Side-chain swaps in a minibinder against a Pandoraea stress responsive A/B barrel domain

The target was the stress responsive A/B barrel domain from Pandoraea.

Target sequence: MNTTPLADAAHAAEPADSAEPTVAERLARRCAHMGDRAFTAREYGSAPIRHIVLLRFADGVPTEKRDQMIERFLRLKDDCRRDGRPYIRSIEYGRQESGEGNAYGFEHAFVVTFDSEGDRNYYTGEPIVRDATCFDPVHHAFKAAIGPMLAPNGVLVFDFFPGAQ

Starting binder sequence: METIKKSVKFDKDDNAIQTLFLDTGDEIELYYKEIDGIYVLEGYEEVKKVNLNDSQVKEVVEAQLASNLII

Predicted structure:
């Protein structure tokens, strides 16, 4: 049983997060249990999985730069490879077309489809997959290209299994 | 201490200056060099000093670099 030193007893923090784990916490625990190689294996997990990415660029980023990054994102379909072969099933892109007023400034949407959870885990990489031999270096470089150009809170990610109840 | 606005400028060589506007009123410029299709931080400078000390400015810059890789 752990005991807090007497001097710190009155200031001991409550246990953080006693509720249901977030998705990120659950996936991090699963990766830690399985190991990076198993967690990113092409056969691992349920399929297919959709990875939605919404983007908002920072002020001052010129249209030409925005277009270059959008095209580079779309080229990941062909440029991201495992064992010399493309593994991303599809990438769909569109500009914001909702007039309802709940867009939160997001102007661009991508839907990336993977054949498996393992392929998604390999693609996203950090922070969960930390072994660089177990994540996609092309996507990692893409993050280093586009990240500086994004607004504060200019990325929203939502992953889901289509057709699930 | 949060970044509430960012702006980015590019020079003719595609190097970038990212300006962070913080809720503290401080403003920090980050200087990136474009190398082989990615942006690598070469330096930073607080260009409007209001409340942050040097250690806090470094923390903001490190947080920004980490956030650049979340997508």

All structures and binding outcomes described here were computed, not measured.

Variant 1. Swapping F to Y at position 10 was predicted to be severely damaging. From the binder's first strand, F10 had rested against target V61, P62, K65 and M149. Y10 no longer reached M149, and binder Y39 lost its backbone hydrogen bond with target A144. The added hydroxyl probably fitted poorly in this largely nonpolar patch.

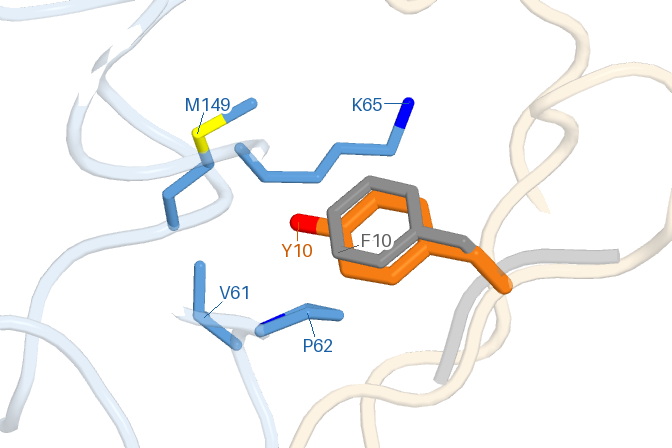
F to Y at position 10, with the old side chain gray, the new one orange, and target V61, P62, K65 and M149 blue. Throughout, dashed lines are the polar contacts of just the one model drawn; the description keeps to bonds found in a majority of the models.

Variant 2. Y to H at position 39, in the fourth strand, was predicted to be highly damaging. H39 kept the contacts with target A145 and M149 and added P148, but the backbone hydrogen bond with A144 disappeared, and binder F10 left target V61. The smaller, more polar ring may have suited this hydrophobic helix face less well.

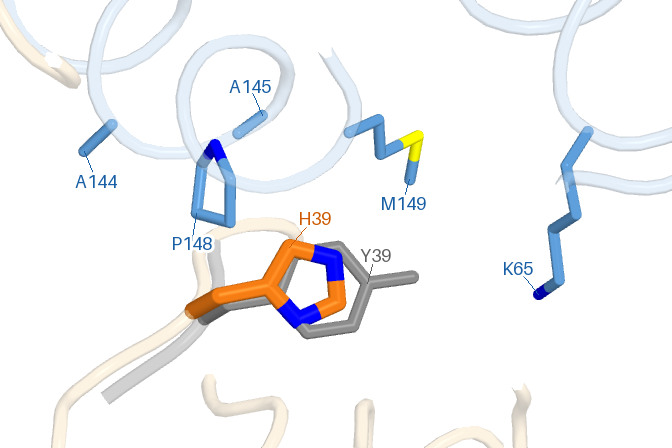
Y to H at position 39, with target A144, A145, P148 and M149.

Variant 3. For F to A at position 10, the prediction was severely damaging. The binder could no longer be placed reliably on the target. A methyl group presumably could not fill the space that the phenyl ring had occupied between target V61 and M149.

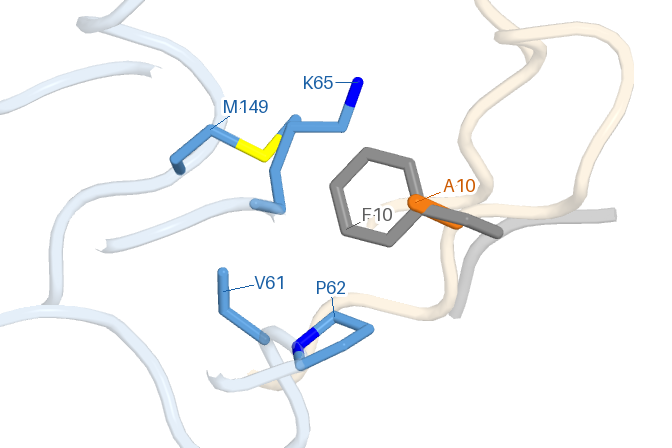
F to A at position 10, with target V61, P62, K65 and M149.

Variant 4. Together, V to Y at position 8 and I to L at position 71 were predicted to be very damaging. V8, in the first strand, had touched target V61, while the C-terminal I71 had lain against target V53, L55, K143 and V155. No dependable binding arrangement emerged, so neither the added bulk nor the altered branching could be singled out.

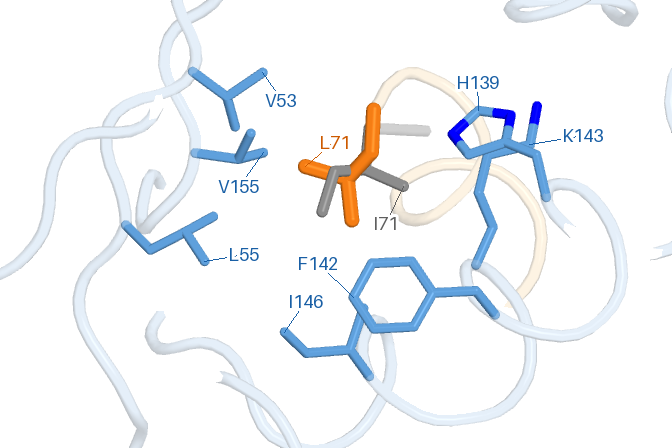
I to L at position 71, with target V53, L55, K143 and V155.

Variant 5. V to A at position 8 with L to D at position 69 was predicted to be damaging. A8 kept its backbone hydrogen bond with target D59 but lost V61. In the binder's helix, D69 gave up the leucine's packing on target K143 and A144 and brought a negative charge near target E126. Lost packing, repulsion or both may have been responsible.

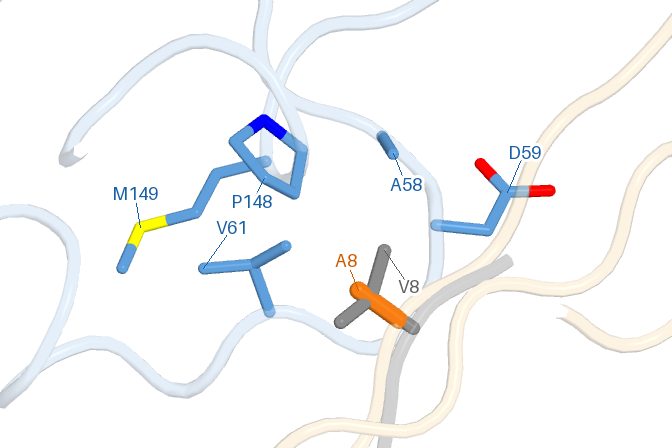
V to A at position 8, with target D59 and V61.

Variant 6. The swap of N to Y at position 68, in the helix, was predicted to be advantageous, and this variant became the running best. Both residues lay against target G147 and P148, but an aromatic ring probably covered the exposed glycine backbone and the proline ring better than a small amide. Nearby, binder I71 traded target V53 for L150, and binder L69 stopped packing on target K143 and A144.

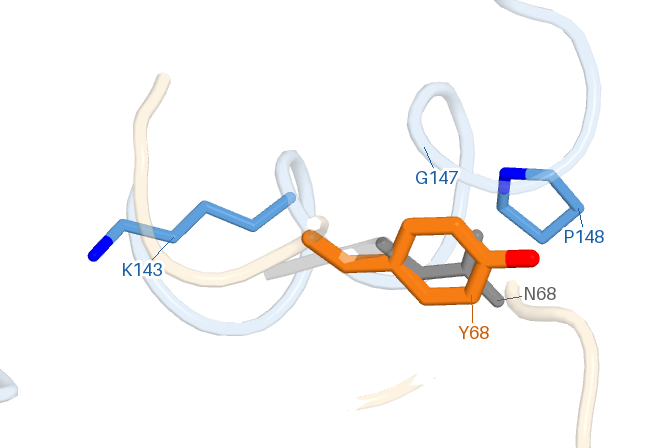
N to Y at position 68, with target G147 and P148.

Variant 7. Y to D at position 39 was predicted to be severely damaging relative to the new running best. The tyrosine had covered target A145, P148 and M149, whereas with aspartate the complex could not be modelled with confidence. Burying a carboxylate against these nonpolar residues would likely have been costly.

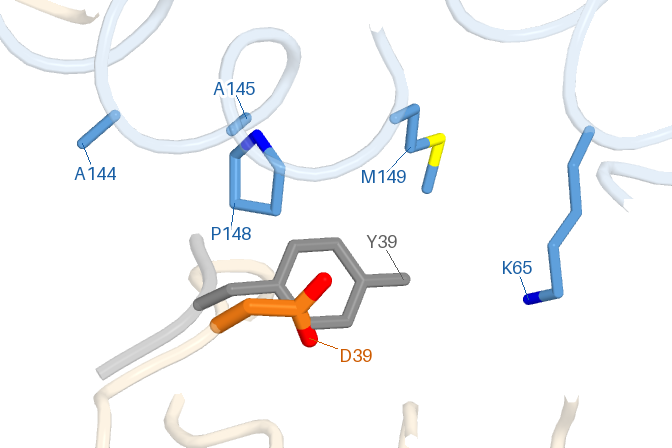
Y to D at position 39, with target A145, P148 and M149.

Variant 8. Combining Q to V at position 18 with V to I at position 47 was predicted to be advantageous, and both swaps were carried forward. In the second strand, Q18 had hydrogen-bonded to the backbone of target P148, which V18 only grazed. Binder K6 gained hydrogen bonds to the backbone of target G147 and P148, perhaps because the glutamine had made way. Position 47, in the fourth strand, had no persistent target contact with either residue, and the two effects were not separated.

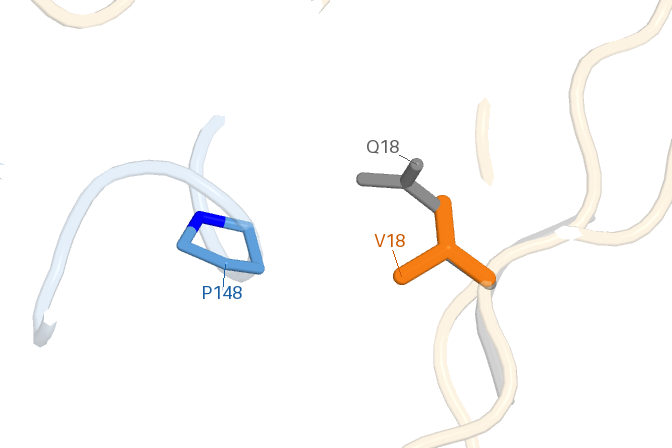
Q to V at position 18, with target P148.

Variant 9. Y to L at position 39 was predicted to be tolerated, and the running best stayed unchanged. L39 retained only target P148, giving up A145, M149 and the backbone hydrogen bond with A144. These losses did not account for the neutral result, although the comparison with histidine and aspartate suggested that hydrophobicity mattered more here than any single contact.

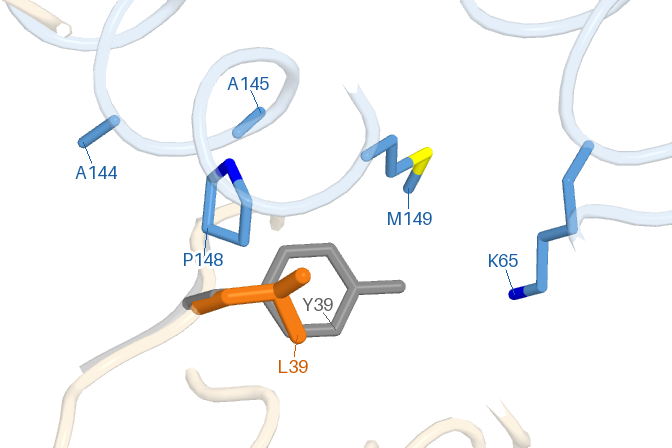
Y to L at position 39, with target A144, A145, P148 and M149.

Variant 10. The pairing of I to W at position 38 and L to K at position 69 was predicted to be damaging. In the fourth strand, W38 added target A145 to the isoleucine's contacts with A141 and A144. K69 formed a salt bridge with target E126 in place of packing on E126 and P127. The new contacts did not explain the decline, which could have come from either swap.

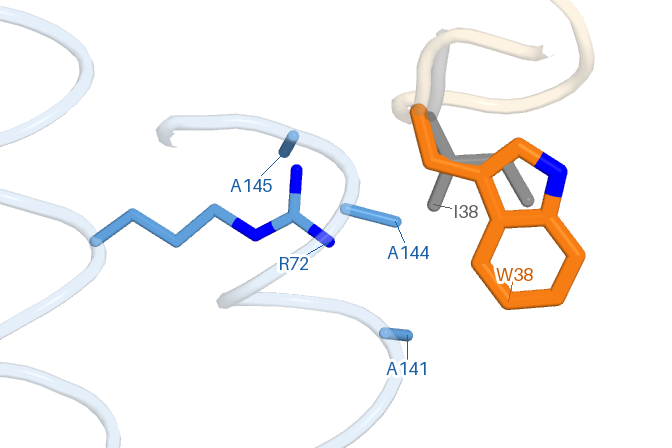
I to W at position 38, with target A141, A144 and A145.

Variant 11. With Y to I at position 39, the predicted effect was damaging. I39 touched target A144 and A145 but lost P148, M149 and the backbone hydrogen bond. Neighbouring binder G37 also lost its hydrogen bond to target R72. Since leucine had been tolerated, shape apparently mattered alongside hydrophobicity, and the β-branched isoleucine may have shifted this end of the strand.

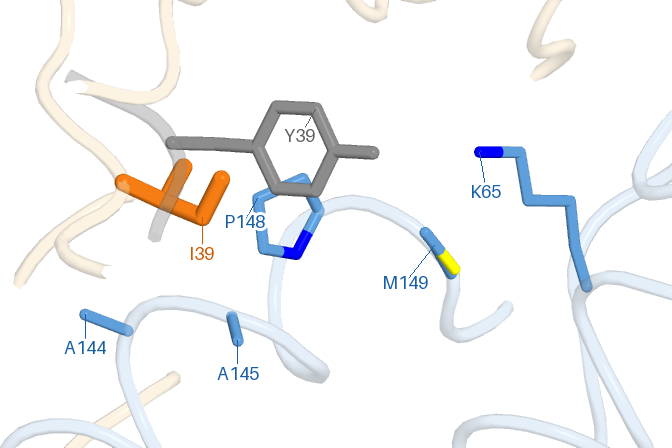
Y to I at position 39, with target A144, A145, P148 and M149.

Variant 12. V to N at position 8 was predicted to be damaging. N8 preserved the contacts with target D59 and V61 and added a hydrogen bond to the backbone of P148, although binder K6 stopped packing on that proline. The extra bond may not have repaid the cost of burying an amide and giving up valine's preference for strands.

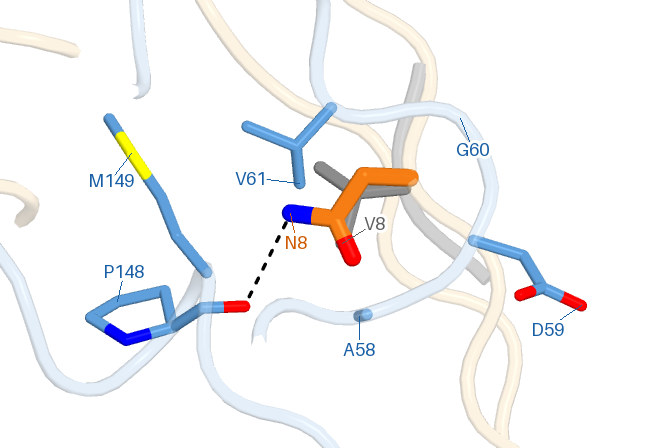
V to N at position 8, with target D59, V61 and P148.

Variant 13. Swapping Q to E at position 64 was predicted to be advantageous, and the glutamate joined the running best. Neither residue at this helix position touched the target consistently, so contacts did not explain the gain. An effect on the binder's own helix or on longer-range electrostatics was possible.

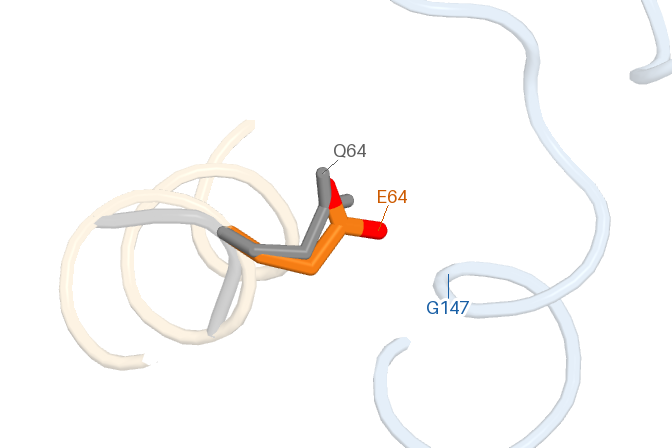
Q to E at position 64, with target G147.

Variant 14. L to Q at position 69 was predicted to be tolerated, and the running best kept its leucine. Q69 maintained the packing on target E126 and the backbone hydrogen bond to K143, and added a hydrogen bond to E126. The position seemed able to accept a neutral polar residue, with the new bond perhaps only replacing bonds to water.

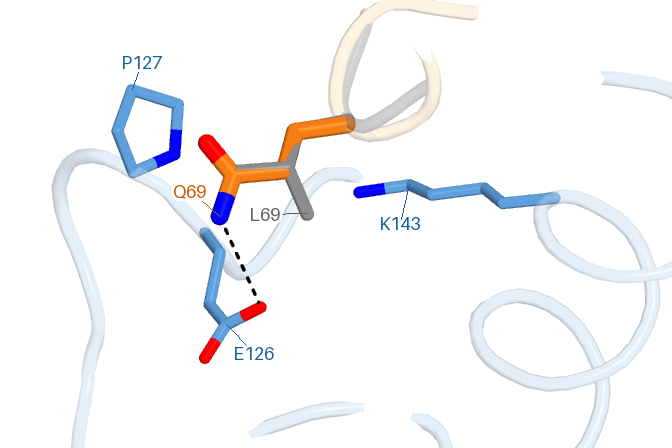
L to Q at position 69, with target E126 and K143.

Variant 15. For Y to W at position 68, the prediction was that the swap would be tolerated, and it was not carried forward. W68 still covered target G147 and P148, while also reaching A144 and hydrogen-bonding to the G147 backbone. Tyrosine probably already supplied most of the benefit of an aromatic ring here.

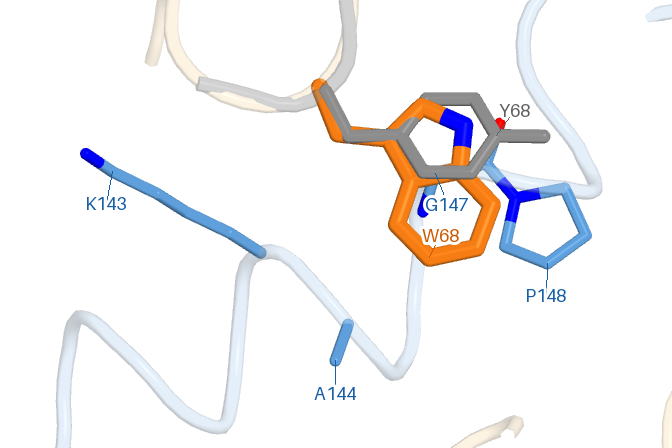
Y to W at position 68, with target A144, G147 and P148.

Variant 16. K to M at position 6 together with I to W at position 70 was predicted to be severely damaging. In the first strand, M6 kept its backbone pairing with target D59 but, lacking the lysine's amino group, lost the hydrogen bonds to the backbone of G147, P148 and L150. In the C-terminal tail, W70 touched target P127 instead of V157. The lost bonds were a plausible cause, though neither swap was tested alone.

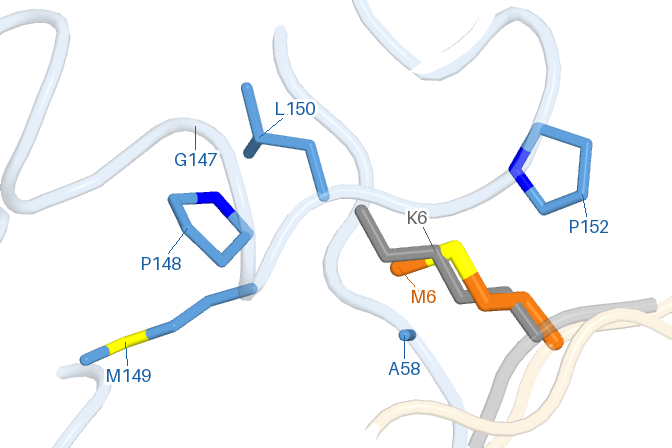
K to M at position 6, with target G147, P148 and L150.

The best design overall was variant 13, which was predicted to bind far better than the starting binder and had a confidently modelled interface. It carried Q to V at position 18, V to I at position 47, Q to E at position 64 and N to Y at position 68.

Final binder sequence: METIKKSVKFDKDDNAIVTLFLDTGDEIELYYKEIDGIYVLEGYEEIKKVNLNDSQVKEVVEAELASYLII

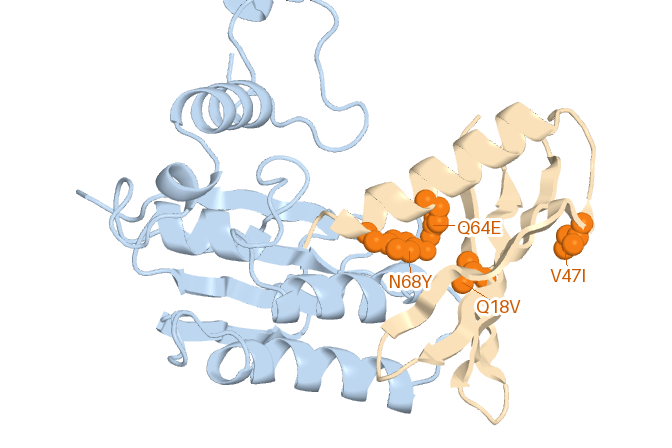
The final complex, with the target pale blue, the binder pale orange and the side chains that differ from the start as orange spheres.

Overall, the predictions favored a binder that paired its first strand with target D59 through the backbones of positions 6 and 8, and covered the target's A141 to M149 helix with hydrophobic side chains. The clearest preferences were phenylalanine at position 10, against target V61 and M149, tyrosine or leucine at 39, and tyrosine or tryptophan at 68, over target G147 and P148. Valine suited position 8, leucine or glutamine suited 69, and glutamate was favored at 64 without a direct contact.

Evidence from paired swaps was less certain, but it supported V18 with I47, lysine at position 6 to bond with the target backbone, and isoleucines at 38, 70 and 71. The predictions argued against tyrosine or alanine at position 10, histidine, aspartate or isoleucine at 39, asparagine at 8 and, tentatively, a charge at 69. An added hydrogen bond or salt bridge was not in itself enough to improve predicted binding.